# Side-chain replacements in a minibinder against SmbP

The target is the metal-binding protein SmbP from Methylomonas.

Target sequence: MKIVSNPLIGLGGAMLLSVYTCNVQAADSHFALALEHANAAGSAGDVKSIVDHADEAKVHIIVIEEHMKASLKSLDAAIGHAKQGHADLAKKSSEDAVSHLNSAK

Starting binder sequence: SEEEREERERRERAGRKLEAPVEIALASLEAIPPSASEADVQLRTVDRLAPIFEGNPEALERLRRLRERFERAKREAEEREAQ

Co-folded model of the target and the binder:
């Protein structure tokens, strides 16, 4: 039977868990993933790796673009509804814009 | 049997390569619940993504299933409003 007598071993274990959780968090945002893959494409040493990373970055960028376009359209609708005195529809259209802005992240 | 094993290994290798670069992007689309207000955005997104995945039949099939899912959500919402 041997007690944990080396605090460096315990610290090593905690650091590994922290790295693991950080990796999961880094994959959450379309913008961050697009940037990560664009950087990887710029650093890649072979044509296939450049294409694969560039394609991955473009996928995230297209998702961002479509949601940003939808958020603008929703805000235009909200403005139009407000000018017509339709406060409930203006509120709904504004909430749709917020949803699209959150999806673009 | 040796040919069958080699064929299986080739398919598995192609599948792994296929999943690594696109899985995160496709999984994020698959995680979004379909709704009528979201469906038009997602249908345009899927259509713009398809050219990127030419030569990747597994990814194209996933995009086709996503398209059908969003089309169904839009159709069901339109039917509910018509009642």
């Amino acid at each position: 039977m041997k007690i944990v007598s080396n605090p460096l071993i315990g610290l090593g274990g905690a650091m590994l868990l922290s790295v693991y959780t950080c990796n999961v968090q880094a994959a959450d945002s379309h913008f961050a993933l697009a940037l990560e893959h664009a950087n990887a494409a710029g650093s890649a040493g072979d044509v296939k790796s450049i294409v694969d990373h560039a394609d991955e970055a473009k996928v995230h960028i297209i998702v961002i673009e479509e949601h940003m376009k939808a958020s603008l359209k929703s805000l235009d609708a909200a403005i139009g509804h407000a000018k017509q005195g339709h406060a409930d529809l203006a509120k709904k259209s504004s909430e749709d814009a917020v949803s699209h802005l959150n999806s673009a992240k | 049997s040796e040919e069958e094993r080699e064929e299986r290994e080739r398919r598995e290798r192609a599948g792994r390569k296929l999943e690594a670069p696109v899985e995160i992007a496709l999984a994020s689309l698959e995680a979004i619940p379909p709704s009528a207000s979201e469906a038009d955005v997602q249908l345009r997104t899927v259509d713009r993504l398809a050219p990127i995945f030419e030569g990747n039949p597994e990814a194209l099939e996933r995009l086709r299933r996503l398209r059908e899912r969003f089309e169904r959500a839009k159709r069901e919402a339109e039917e509910r409003e018509a009642q």

Every structure and binding outcome described here is a computed prediction rather than a measurement.

## Step 1: lysine 17 to arginine, valine 41 to tyrosine, isoleucine 52 to asparagine

This variant ranks lower than the starting binder, which remains the parent sequence, the best design so far. In the parent's helix 3, Val41 rests against target Glu66, His67 and His100, and Ile52 against target Asp55, Lys58 and Val59; loop residue Lys17 has no steady partner. The variant cannot be placed reliably on the target, and no single replacement can be blamed.

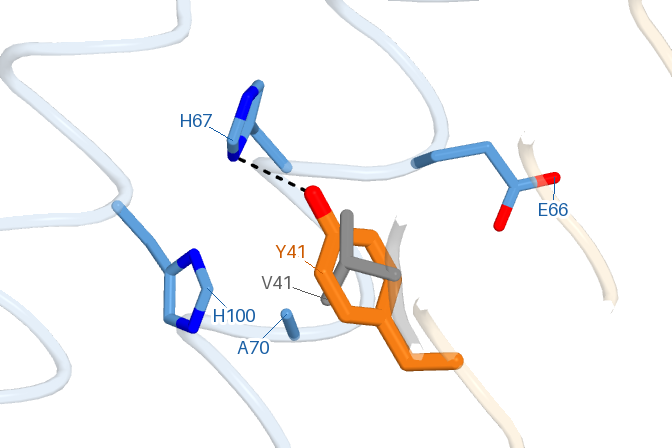
Valine 41 to tyrosine near target Glu66, His67 and His100, with the old side chain gray, the new orange and target residues blue. Only one of the repeated predictions is pictured each time, with dashes for its possible hydrogen bonds; the text goes by what most predictions agree on, which may be fewer bonds.

## Step 2: valine 22 to leucine

This helix 2 replacement is predicted to be neutral and is not kept. Binder Val22 makes a backbone hydrogen bond to target Glu56, whereas leucine touches target Val59, perhaps an even exchange.

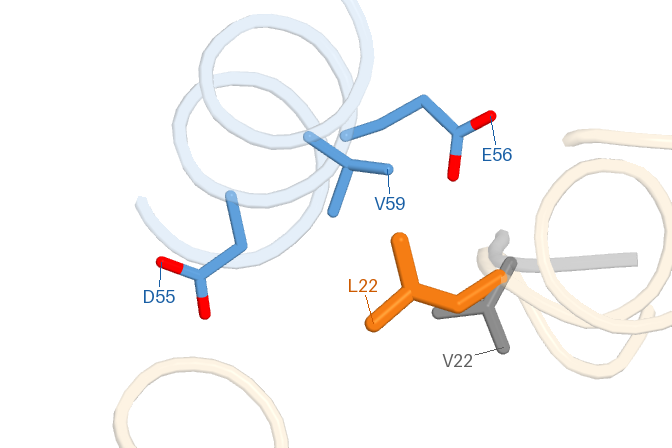
Valine 22 to leucine beside target Asp55, Glu56 and Val59.

## Step 3: valine 41 to asparagine

Asparagine is predicted to impair binding. Valine's packing against target Glu66, His67 and His100 gives way to an uncertain binding arrangement. Since asparagine is similar in size, its polarity or lack of beta branching may be responsible.

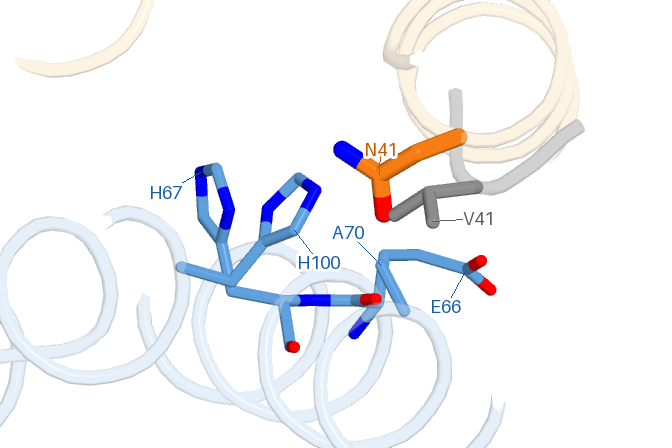
Valine 41 to asparagine with target Glu66, His67 and His100.

## Step 4: valine 41 to histidine

Histidine also ranks lower, and its contacts cannot be assigned with confidence. Taken with asparagine, it suggests that the site beside the target's two histidines prefers a compact, nonpolar group. Val41 stays.

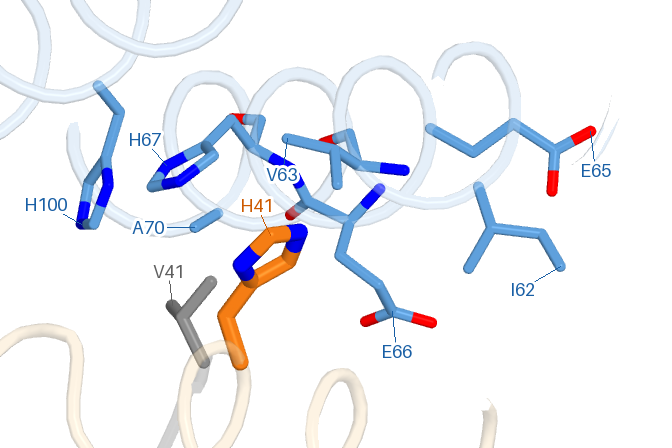
Valine 41 to histidine, overlaid on the parent pose near target Glu66, His67 and His100.

## Step 5: lysine 17 to glutamate, alanine 25 to leucine, arginine 48 to methionine

The combination is predicted to be deleterious. In the parent sequence, Ala25 of helix 2 meets target Val59, while Arg48 of helix 3 lies against target Ile62 and forms salt bridges with Glu65 and Glu66. Methionine cannot supply that charge, and leucine may crowd the interface, but without a dependable model neither explanation is established.

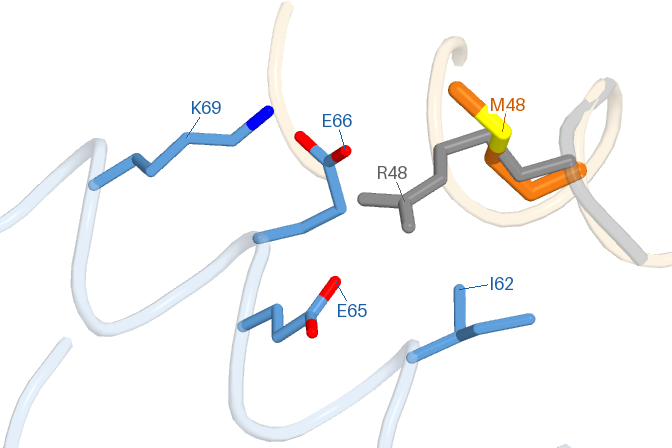
Arginine 48 to methionine, overlaid on the parent pose near target Ile62, Glu65 and Glu66.

## Step 6: leucine 49 to tyrosine

Tyrosine ranks lower and is set aside. Binder Leu49, in helix 3, contacts the hydrophobic target residues Val59 and Ile62. The variant has no well-defined placement, possibly because a large ring with a polar tip fits this patch poorly.

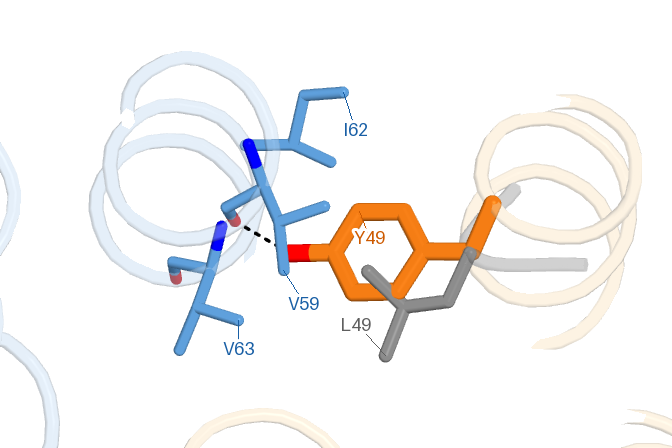
Leucine 49 to tyrosine beside target Val59, Ile62 and Val63.

## Step 7: threonine 45 to isoleucine

Isoleucine is predicted to improve binding and enters the parent sequence. Thr45, in binder helix 3, touches target Val63; Ile45 keeps that contact and also reaches Glu66. Both side chains are beta-branched, so the benefit plausibly comes from exchanging a hydroxyl for more nonpolar surface.

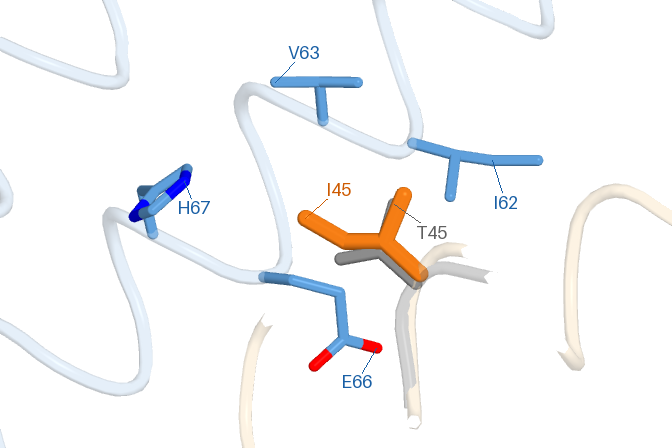
Threonine 45 to isoleucine with target Ile62, Val63, Glu66 and His67.

## Step 8: proline 21 to tyrosine, valine 22 to tyrosine, arginine 48 to methionine

This variant ranks far lower. In the parent's helix 2, Pro21 contacts target Glu56 and Val22 only grazes it. Two bulky rings arrive here just as the charge that pairs with target Glu65 and Glu66 disappears. Either change could matter, and the modelled complex is too uncertain to separate them.

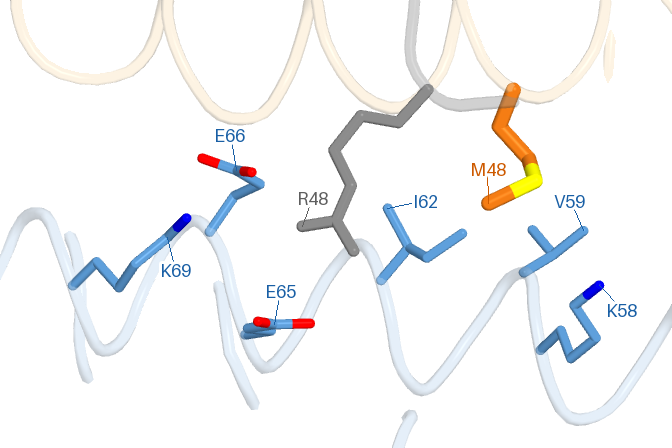
Arginine 48 to methionine, superimposed on the parent pose beside target Ile62, Glu65, Glu66 and Lys69.

## Step 9: leucine 49 to valine

Valine is predicted to be strongly beneficial and is carried forward. It touches the same target residues as leucine, Val59 and Ile62, but contacts appear elsewhere: binder Ile24 meets target Glu56, binder Ala25 makes a backbone hydrogen bond to that glutamate, and binder Leu29 reaches target Val59. A shorter side chain may let helix 2 settle closer, which would also fit the lower rank of Tyr49.

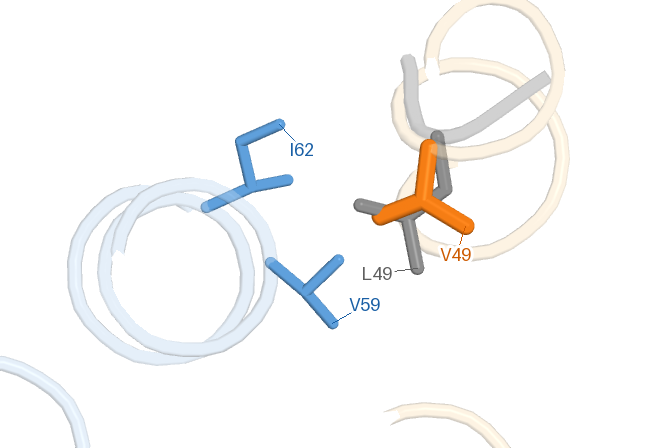
Leucine 49 to valine against target Val59 and Ile62.

## Step 10: glutamate 19 to serine

Serine leaves the ranking essentially unchanged, so the parent sequence keeps Glu19. This loop glutamate has no steady partner, whereas serine hydrogen-bonds to target Asp52, and binder Ala25 gains packing against target Glu56. Additional contacts need not bring a predicted advantage.

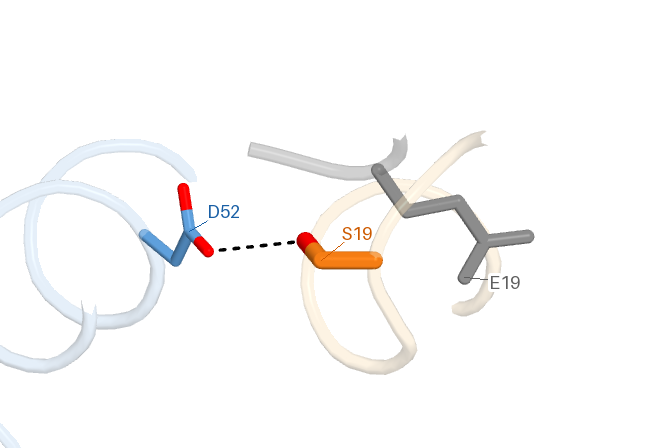
Glutamate 19 to serine near target Asp52, with the old binder overlaid on the new pose.

## Step 11: glutamate 38 to threonine

Threonine is predicted to impair binding severely. From a binder loop, Glu38 hydrogen-bonds to target Ser99 and Ser103 and leans on His100. Threonine retains only the histidine contact, probably being too short to reach the serines. A new contact between binder Leu18 and target His53 does not compensate.

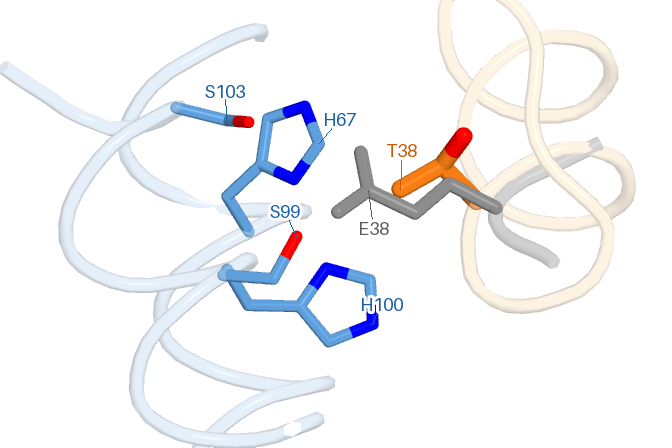
Glutamate 38 to threonine with target Ser99, His100 and Ser103.

## Step 12: proline 21 to leucine, arginine 48 to valine, isoleucine 52 to arginine

Together these replacements rank far lower, and they yield no trustworthy pose. In the parent sequence, Pro21 now sits against target Asp52 and His53. Besides altering that position, the variant gives up the Arg48 salt bridges and puts a positive charge where binder Ile52 meets target Lys58. Any of these could contribute.

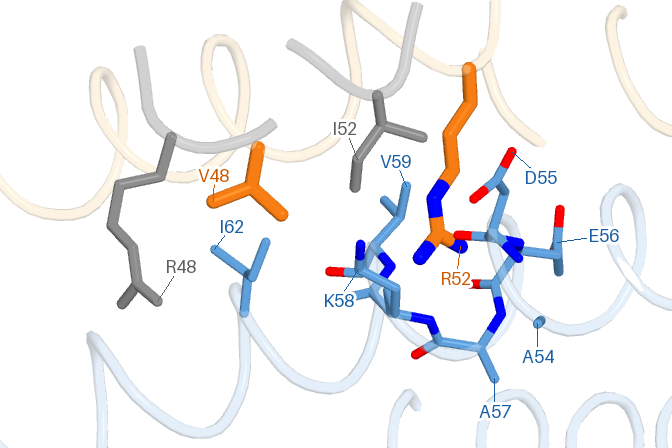
Isoleucine 52 to arginine and arginine 48 to valine, overlaid on the parent pose near target Asp55, Lys58, Val59 and Ile62.

## Step 13: isoleucine 45 to tryptophan

Tryptophan is predicted to be deleterious. It preserves isoleucine's contacts with target Val63 and Glu66, adds Ile62 and hydrogen-bonds to His67, so the contacts alone do not explain the result. With threonine also ranking below isoleucine, a medium-sized aliphatic group seems to fit best.

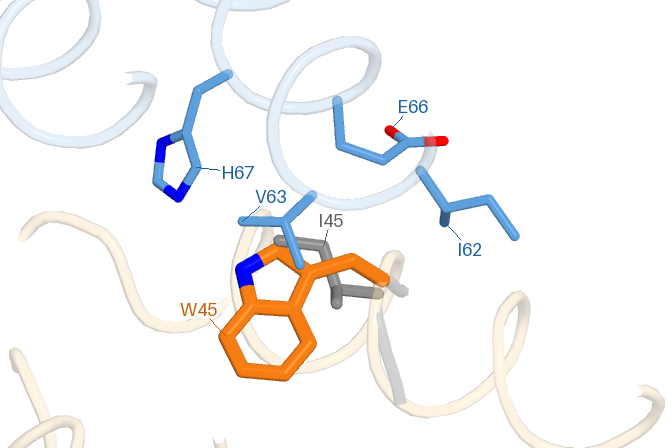
Isoleucine 45 to tryptophan among target Ile62, Val63, Glu66 and His67.

## Step 14: isoleucine 52 to tyrosine

The tyrosine variant ranks lower. Like isoleucine, it touches target Asp55, Lys58 and Val59, and it adds contact with Ile62 and a hydrogen bond to Lys58. These gains leave the decline unexplained, although accommodating the ring may carry a cost.

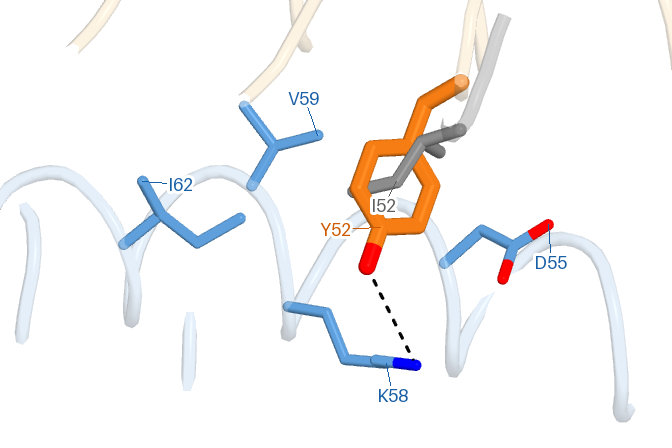
Isoleucine 52 to tyrosine beside target Asp55, Lys58, Val59 and Ile62.

## Step 15: arginine 44 to glycine

Glycine is predicted to impair binding, and Arg44 is retained. This helix 3 arginine lies against target Glu66 and forms a salt bridge with it. Glycine makes no lasting contact, and its flexibility may also weaken the helix.

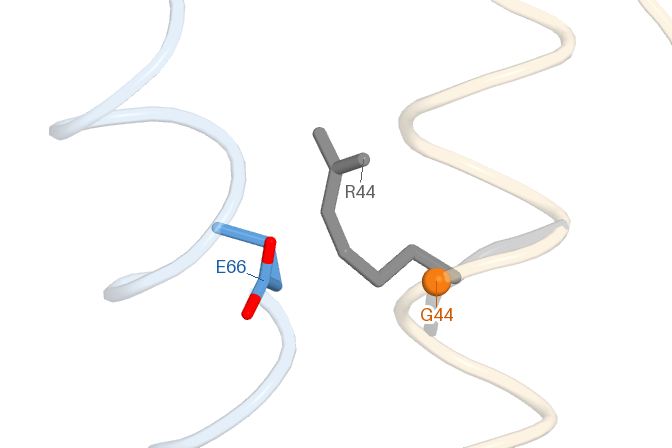
Arginine 44 to glycine opposite target Glu66.

## Step 16: arginine 48 to tyrosine

Tyrosine ranks far lower, leaving the binder without a reliable placement. Arginine offers both a hydrocarbon stem for target Ile62 and a positive tip for Glu65 and Glu66, which a rigid, neutral ring probably cannot match. This single replacement supports the importance of Arg48, which the combined replacements could only suggest.

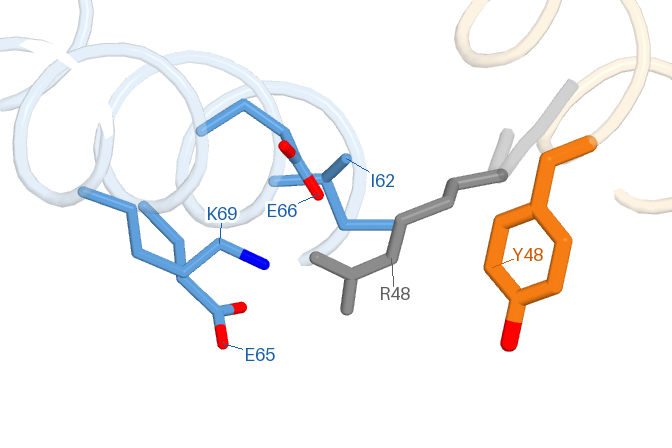
Arginine 48 to tyrosine, overlaid on the parent pose near target Ile62, Glu65 and Glu66.

## Step 17: glutamate 19 to serine, isoleucine 24 to alanine, isoleucine 52 to leucine

The set is predicted to be beneficial, and all three replacements join the parent sequence. Ser19 again hydrogen-bonds to target Asp52. Ala24, in helix 2, only brushes target Glu56, where isoleucine packed, and Leu52 keeps target Lys58 but loses Asp55 and Val59.

Nearby, binder Val22 gains contact with target Asp52, and binder Ala25 trades its backbone hydrogen bond to target Glu56 for packing. Because Ser19 alone is neutral, the gain probably involves the other replacements, but their shares are unknown.

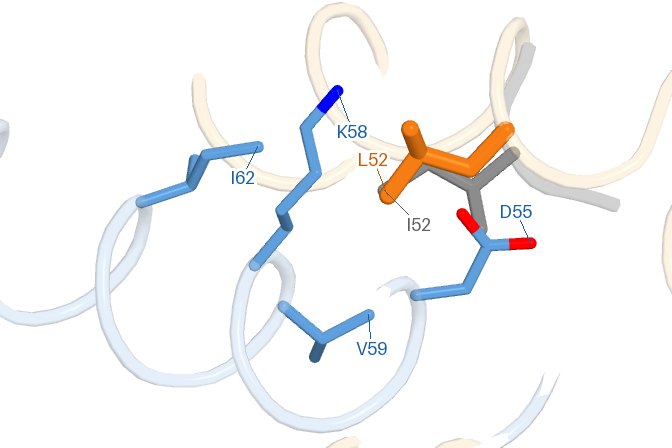
Isoleucine 52 to leucine with target Asp55, Lys58, Val59 and Ile62.

## Step 18: serine 19 to glutamine, phenylalanine 53 to tyrosine, glutamate 79 to alanine

This combination ranks lower. Gln19 loses serine's hydrogen bond to target Asp52, and Tyr53, in binder helix 3, scarcely reaches target Val59, on which phenylalanine rests. Position 79, in helix 4, has no steady target contact in either form. The two diminished interactions are plausible causes, though neither is isolated.

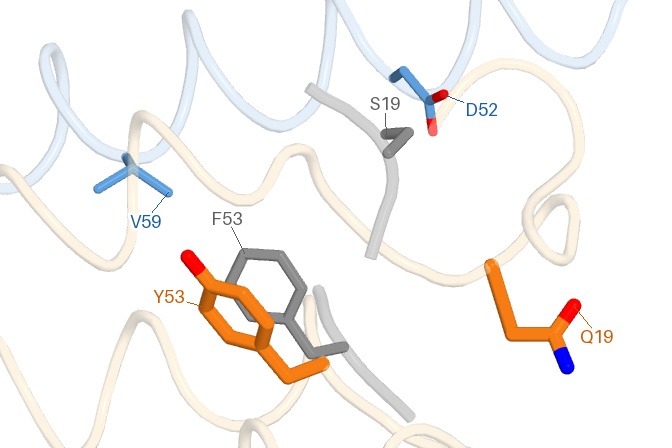
Phenylalanine 53 to tyrosine and serine 19 to glutamine, with target Asp52 and Val59.

## Step 19: proline 21 to glutamate, leucine 26 to alanine, valine 49 to leucine

These replacements are predicted to impair binding greatly, and the binder adopts a different pose. Glu21 loses proline's contacts with target Asp52 and His53, perhaps through repulsion by the aspartate. Position 26, in helix 2, has no steady target partner before or after. Leu49 still touches target Val59 and Ile62, but it reverses the favorable replacement of step 9 and so probably contributes.

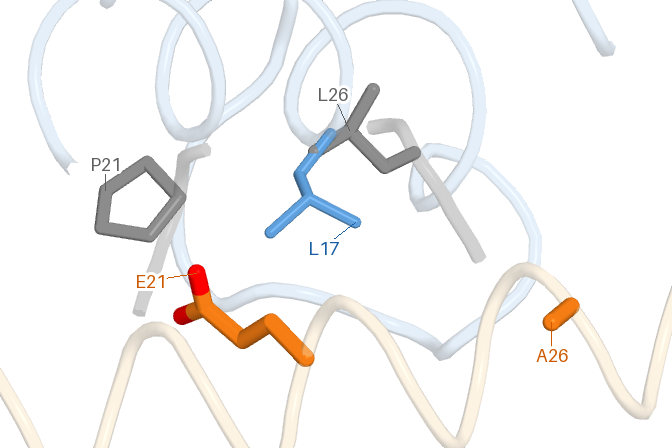
Proline 21 to glutamate and leucine 26 to alanine, with target Leu17 and the old binder overlaid on the new pose.

## The final design

The design from step 17 is the best overall and ranks far higher than the start, with a confidently predicted interface. It carries glutamate 19 to serine, isoleucine 24 to alanine, threonine 45 to isoleucine, leucine 49 to valine and isoleucine 52 to leucine.

Final binder sequence: SEEEREERERRERAGRKLSAPVEAALASLEAIPPSASEADVQLRIVDRVAPLFEGNPEALERLRRLRERFERAKREAEEREAQ

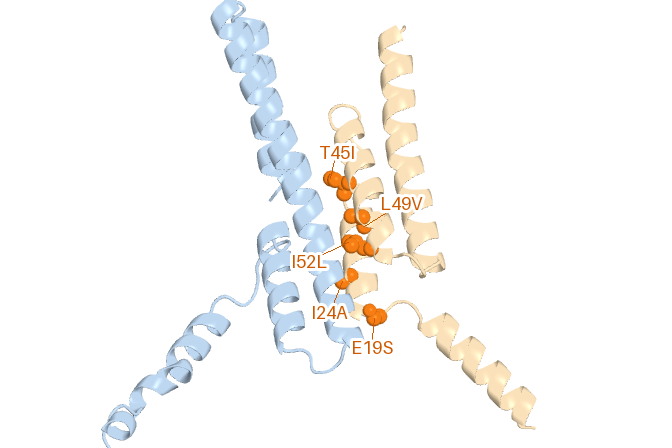
The final complex, with the target pale blue, the binder pale orange and side chains that differ from the start as orange spheres.

## What SmbP wants from a binder

The predictions favor modestly sized aliphatic side chains along binder helix 3: Val41 beside target His67 and His100, Ile45 on target Val63, Val49 on target Val59 and Ile62, and leucine or isoleucine at 52 beside target Lys58. Binder Ala25, Leu29 and Phe53 complete the packing around target Val59, while binder Pro21 rests on target Asp52 and His53.

Around this core, they favor long, charged side chains: Arg44 for target Glu66, Arg48 for target Glu65 and Glu66, and Glu38 for target Ser99 and Ser103. They disfavor giving up these charges, putting polar residues at binder position 41, and placing aromatic rings at 45, 49 or 52, even when a ring adds contacts.